# Shaping a nanobody against the ribonuclease P protein

A phenylalanine, flanked on its helix by charged residues, marks this site on the ribonuclease P protein component from Gammaproteobacteria. Nearby strands and loops add hydrophobic and basic side chains. All structures and outcomes here are computed predictions, untested by experiment.

Target: MCQGFSRDKRLLDAEQFKAVFDAPDSRANGRDVLLLARKNGLQAPRLGLVIGKKSVKLAVQRNRLKRLIRTAFRLNQSALAGLDIVVLARKGLAEQGNDEFTRQLESLWQRLLRKFK

Starting nanobody: QVQLQESGGGLVQPGGSLRLSCAASGFTDDDISMRWYRQAPGEEREFVAFIIWIIGITNYADSVKGRFTISRDNGKNTLYLQMNSLKPEDTAVYFCVAQDFDARRSWGQGTQVTVSS

Structure prediction before any mutation:
């Protein structure tokens, strides 16, 4: 039982998801993907993933995309510190290969962060 | 253009139940979250419930937690609000709200709920 220890401190809960959707401080719109960000008042970033069956039919592809996003998030966490970030997948995103999507993510992180300089 | 039509309102005794429906026409893959708001006479619109349409994550106002349940029917593009243990203070016009991929909101016309003996 994990009641005394949060296993996913870097993940958004439902209230935090709602806050980001209600009033994002920054957004970056990519090909078949949207990023939203809101200041969180912490020294650390948090991540929420919206990758559903309607947008990405195959579970293997949903898992692949989640891994790629989480890896990019971890590698950029110093730059993303203080932000709650939602990554939303649209239909077609699974058609991007790993290198293409990773390059898109790097561009999107930079665009998302530009608002906070 | 998303059009939203609420239904299921009416007069109910305290302690009773109602289920509101919100039928969406023109709803696309771009509509990513849905909300219920309510407005009593002479008051501002008040948040009631939130759902991320694609993945079913929900959030509620404290005043309705445990009594109200937001849900969806993906096959019919219909949003529901199940309202149990109704109180006179729940009397209001209830609105459904859709938010698209560009964070734009569309509002329904509302349905009246009156809780009175």

Numbering is sequential along each chain, not by an antibody scheme. Initially, binder Ile32, Ser33, Phe50 and Ile52 surround that phenylalanine, target Phe21. Mutations always refer to the binder, and each design is compared with the baseline, the best design so far.

## D102N

Predicted binding is unchanged by D102N. Asp102 in CDR3 forms a salt bridge with target Arg27, which the neutral asparagine only grazes. The charge pair appears dispensable, and the baseline stays.

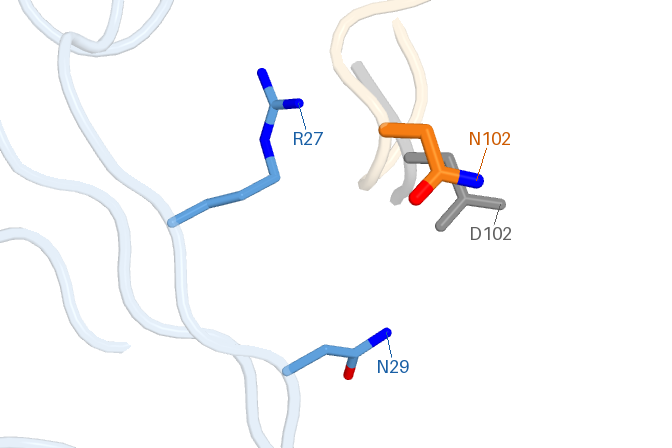
D102N beside target Arg27 and Asn29, with the old side chain gray, the new one orange and target residues blue. The close-ups each come from a single predicted structure, whose polar contacts are dashed; a bond that most other predictions lack is treated as absent in the text.

## A103L

A103L greatly outperforms the baseline in silico. Ala103 in CDR3 has no lasting contact, whereas leucine reaches target Pro24, Arg27 and Leu36. The longer side chain probably buries nonpolar strand surface that alanine leaves open. Elsewhere, binder Ile55 meets target Phe17, and binder Arg72 approaches the like-charged target Lys54. Leu103 is carried forward.

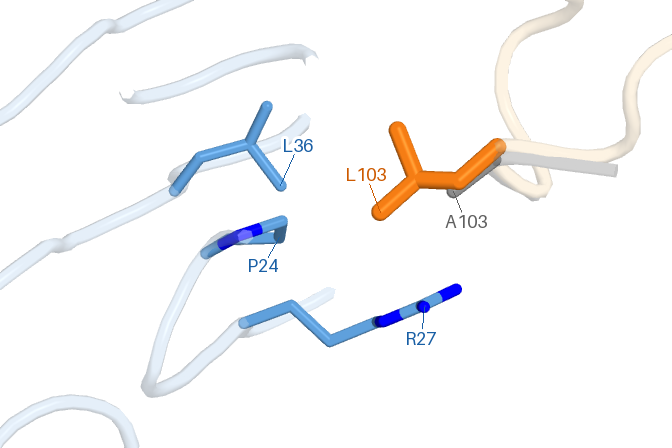
A103L with target Pro24, Arg27 and Leu36.

## I52Y

I52Y is predicted to be very harmful. Ile52 in CDR2 rests against target Phe17, Phe21 and Val50; tyrosine loses Phe17. Binder Ile32 and Ser33 also leave Phe21, and Ile32 leaves target Leu88. The ring seems too bulky and displaces its neighbors. New contacts from binder Asp30 and Asn59 to target lysines do not compensate, and Ile52 stays.

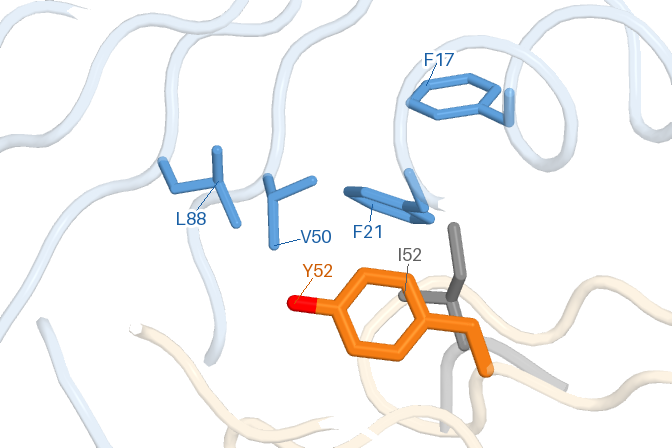
I52Y among target Phe17, Phe21, Val50 and Leu88.

## F101W

With F101W, predicted binding is improved. Phe101 in CDR3 lies on target Leu34, Leu88 and Arg90. Tryptophan keeps these and extends to Val33 and Ala89, while binder Ile54 gains target Gly52. The broader ring plausibly covers this patch more fully. Trp101 joins the baseline.

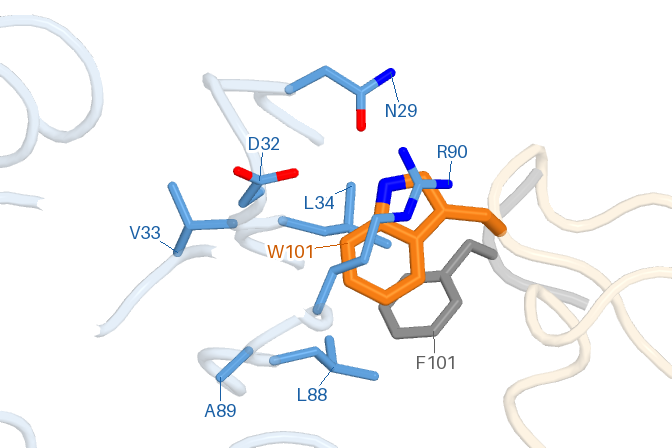
F101W with target Val33, Leu34, Leu88, Ala89 and Arg90.

## D102G

D102G ranks level with the baseline and is not adopted. Asp102 now holds target Arg27 by a backbone hydrogen bond, which glycine makes without any side chain.

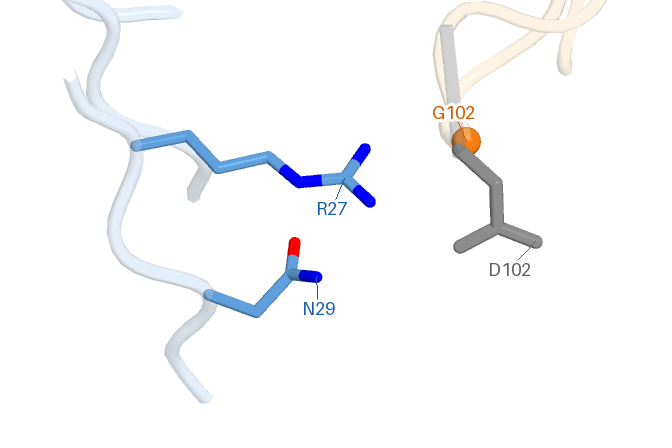
D102G near target Arg27 and Asn29.

## S33A

S33A is predicted to be harmless. Serine and alanine at this CDR1 position both touch target Phe21, suggesting that the hydroxyl adds little. Binder Ile54 loses target Val50 and binder Ile55 loses target Phe17, without evident cost. The baseline keeps serine.

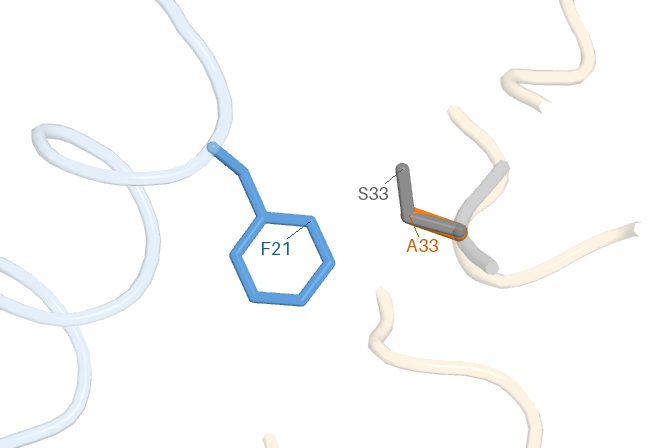
S33A against target Phe21.

## D102P

D102P underperforms in silico and is dropped. The backbone hydrogen bond to target Arg27 survives, and binder Trp101 even gains target Asp32, so the contacts do not explain the decline. Since asparagine and glycine are tolerated, proline's restricted backbone may be the cause.

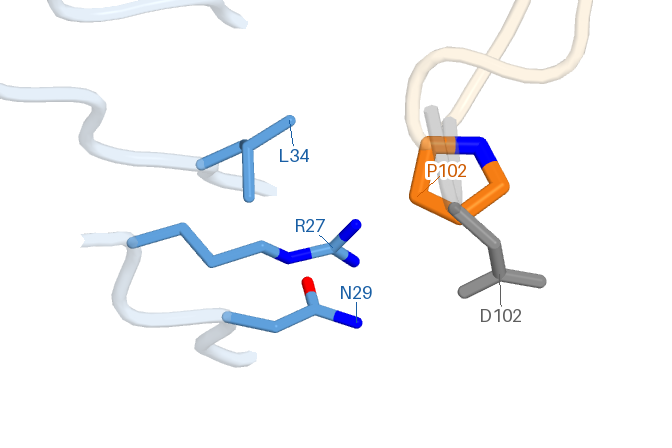
D102P with target Arg27, Asn29 and Leu34.

## D30V + R35E + I52F

Predicted binding is sharply reduced by D30V + R35E + I52F. In CDR1, Val30 gives up the salt bridge to target Arg90. Glu35 pairs with target Lys18 but sits near target Asp22, arginine's former partner and now a like charge. Phe52 retains target Phe21 but loses Phe17 and Val50.

Binder Ser33 and Phe50 also leave Phe21, Trp101 leaves target Val33, and binder Arg105 nears the positive Lys18. The disruption recalls I52Y, although no mutation can be blamed individually. None is kept.

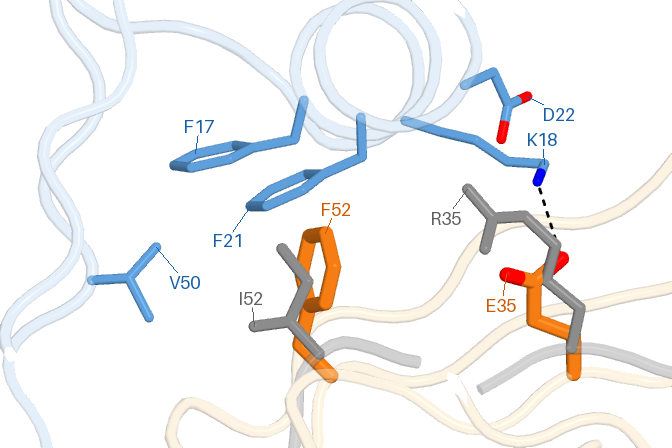
I52F and R35E with target Phe17, Lys18, Phe21, Asp22 and Val50.

## I54A + D102G + R104E

Together, I54A + D102G + R104E leave predicted binding unchanged. Shortening Ile54 in CDR2 nearly removes its contact with target Val50 and Gly52. Gly102 preserves the backbone bond to target Arg27, and CDR3 position 104 has no steady partner with either charge. These side chains seem peripheral, and the baseline stands.

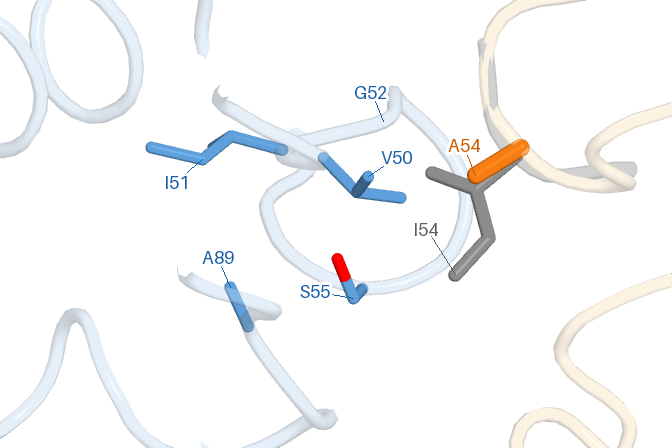
I54A near target Val50, Ile51 and Gly52.

## D30S + D31I + I54A

The combination D30S + D31I + I54A ranks higher and becomes the baseline. Ser30 loses the salt bridge to target Arg90, its CDR1 neighbor at 31 has no stable contact before or after, and Ala54 only brushes target Val50 and Gly52. Binder Ile55 also loses target Phe17. These losses do not account for an improvement, and no single mutation can take the credit.

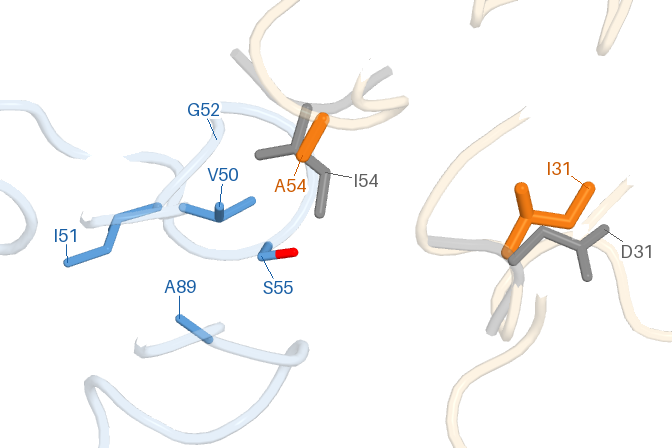
I54A and D31I, with target Val50, Gly52 and Ser55.

## I52V

I52V performs on a par with the baseline in silico. Valine keeps isoleucine's contacts with target Phe17, Phe21 and Val50, and binder Phe50 now reaches Phe17 too. A compact, branched side chain apparently fits where an aromatic ring does not. Ile52 remains.

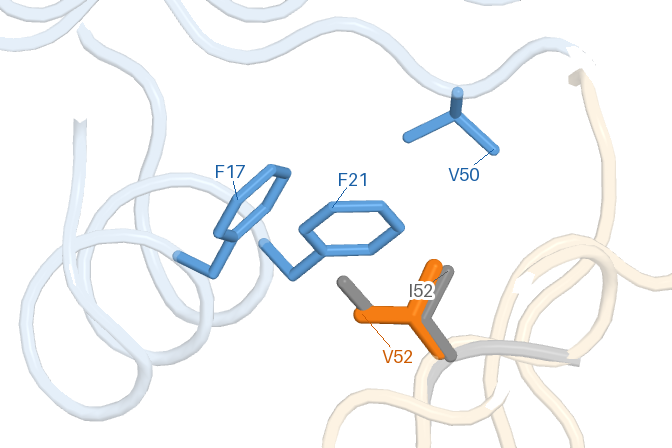
I52V among target Phe17, Phe21 and Val50.

## R105V

R105V is predicted to be harmless but is not carried forward. Arg105 in CDR3 forms a salt bridge with target Asp22, while valine finds no regular partner. Binder Arg35 also pairs with Asp22 in the baseline, which may make Arg105 redundant.

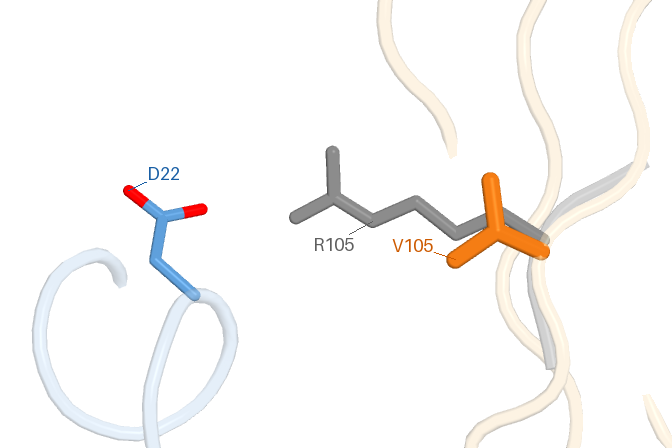
R105V near target Asp22.

## S30D + S33A + A54E

Predicted binding holds steady with S30D + S33A + A54E. Asp30 restores the salt bridge to target Arg90, and Ala33 still touches target Phe21. Unlike alanine, Glu54 settles against target Gly52, Lys54 and Ser55, hydrogen bonding to the Gly52 and Ser55 backbone and the Ser55 side chain. The cost of stripping water from these polar groups may cancel the new bonds. The baseline is retained.

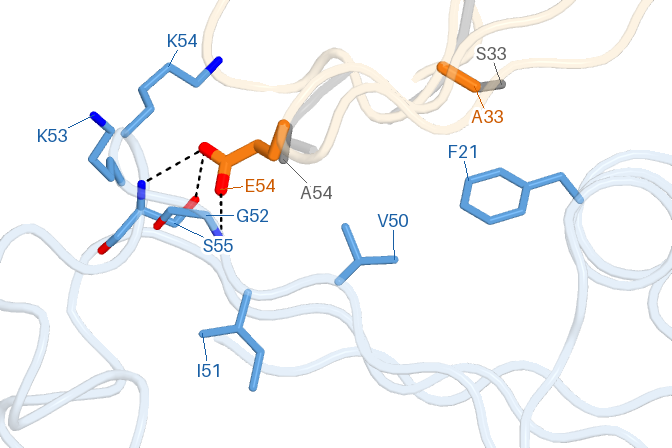
A54E and S33A with target Phe21, Gly52, Lys54 and Ser55.

## R35K

R35K ranks about the same, so arginine stays. Lysine maintains the salt bridge to target Asp22, though it lies near the positive target Lys18. Binder Arg105 trades its own bridge for a hydrogen bond to the Asp22 backbone. Either basic residue seems adequate at 35.

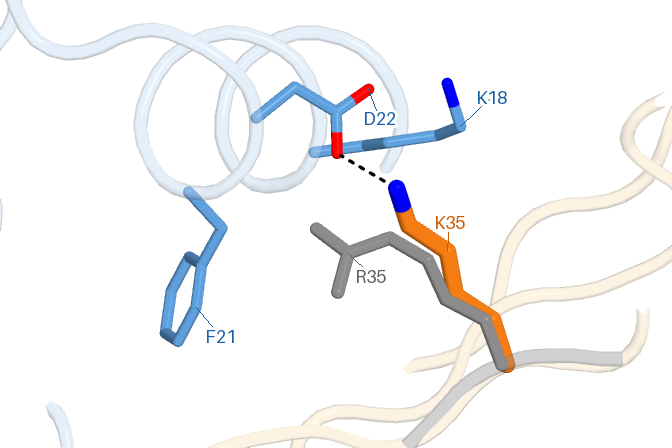
R35K with target Lys18, Phe21 and Asp22.

## N59A

N59A makes no appreciable difference in silico and is not adopted. Asn59 in CDR2 leans on target Lys18, whereas alanine only skims Ala14, Glu15 and Lys18. This contact probably contributes little.

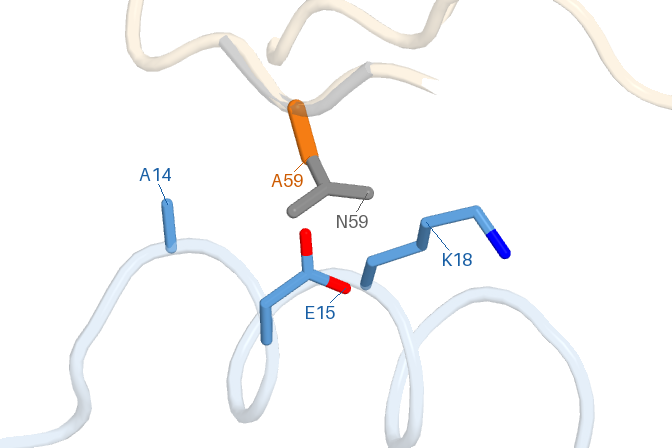
N59A beside target Ala14, Glu15 and Lys18.

## I52P + I55V + W101F

I52P + I55V + W101F ranks far lower and is discarded. Pro52 keeps target Phe17 but loses Phe21 and Val50, while Val55 in CDR2 still meets Val50. Phe101 retains target Leu34 and Arg90 and gains a backbone bond to Arg27, but releases Val33, Leu88 and Ala89. Binder Leu103 picks up target Pro24. Thinner packing at both 52 and 101 is a likely cause, although their shares cannot be separated.

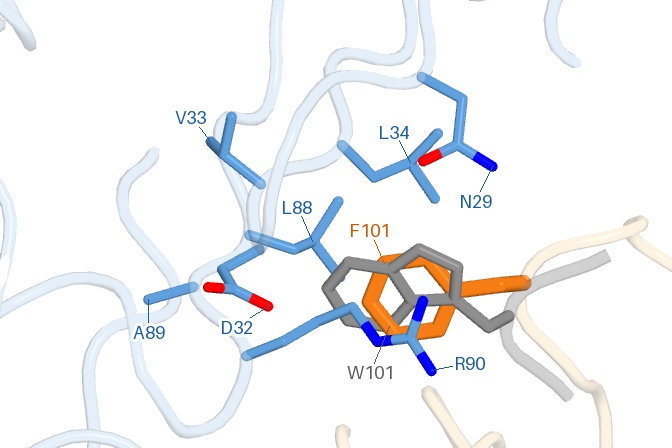
W101F with target Val33, Leu34, Leu88, Ala89 and Arg90.

## The resulting nanobody

The best design overall carries D30S + D31I + I54A + F101W + A103L. It ranks far above the starting nanobody, and its interface is predicted with confidence.

Final sequence: QVQLQESGGGLVQPGGSLRLSCAASGFTDSIISMRWYRQAPGEEREFVAFIIWAIGITNYADSVKGRFTISRDNGKNTLYLQMNSLKPEDTAVYFCVAQDWDLRRSWGQGTQVTVSS

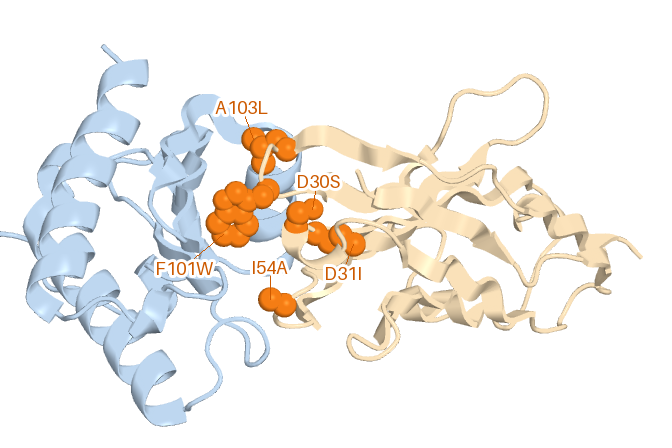
The final complex, with the target pale blue, the binder pale orange and side chains that differ from the start as orange spheres.

## What this target wants

The predictions favor hydrophobic side chains sized to their surroundings. On the target's strands, binder position 103 prefers leucine to alanine, reaching Arg27 and Leu36, and position 101 prefers tryptophan to phenylalanine, covering Val33, Leu34, Leu88, Ala89 and Arg90. Position 52 suits isoleucine or valine among target Phe17, Phe21 and Val50. Binder Ile32 and Phe50 also pack on Phe21, though neither is varied here.

Polar contacts appear more negotiable. Arginine or lysine at binder position 35 pairs with target Asp22, but the salt bridges from 30, 102 and 105 seem optional, and positions 33, 54 and 59 accept alanine.

The predictions argue against tyrosine at 52 and proline at 102. Phenylalanine or proline at 52 and glutamate at 35 also deserve caution, though they appear only in combinations that rank far lower.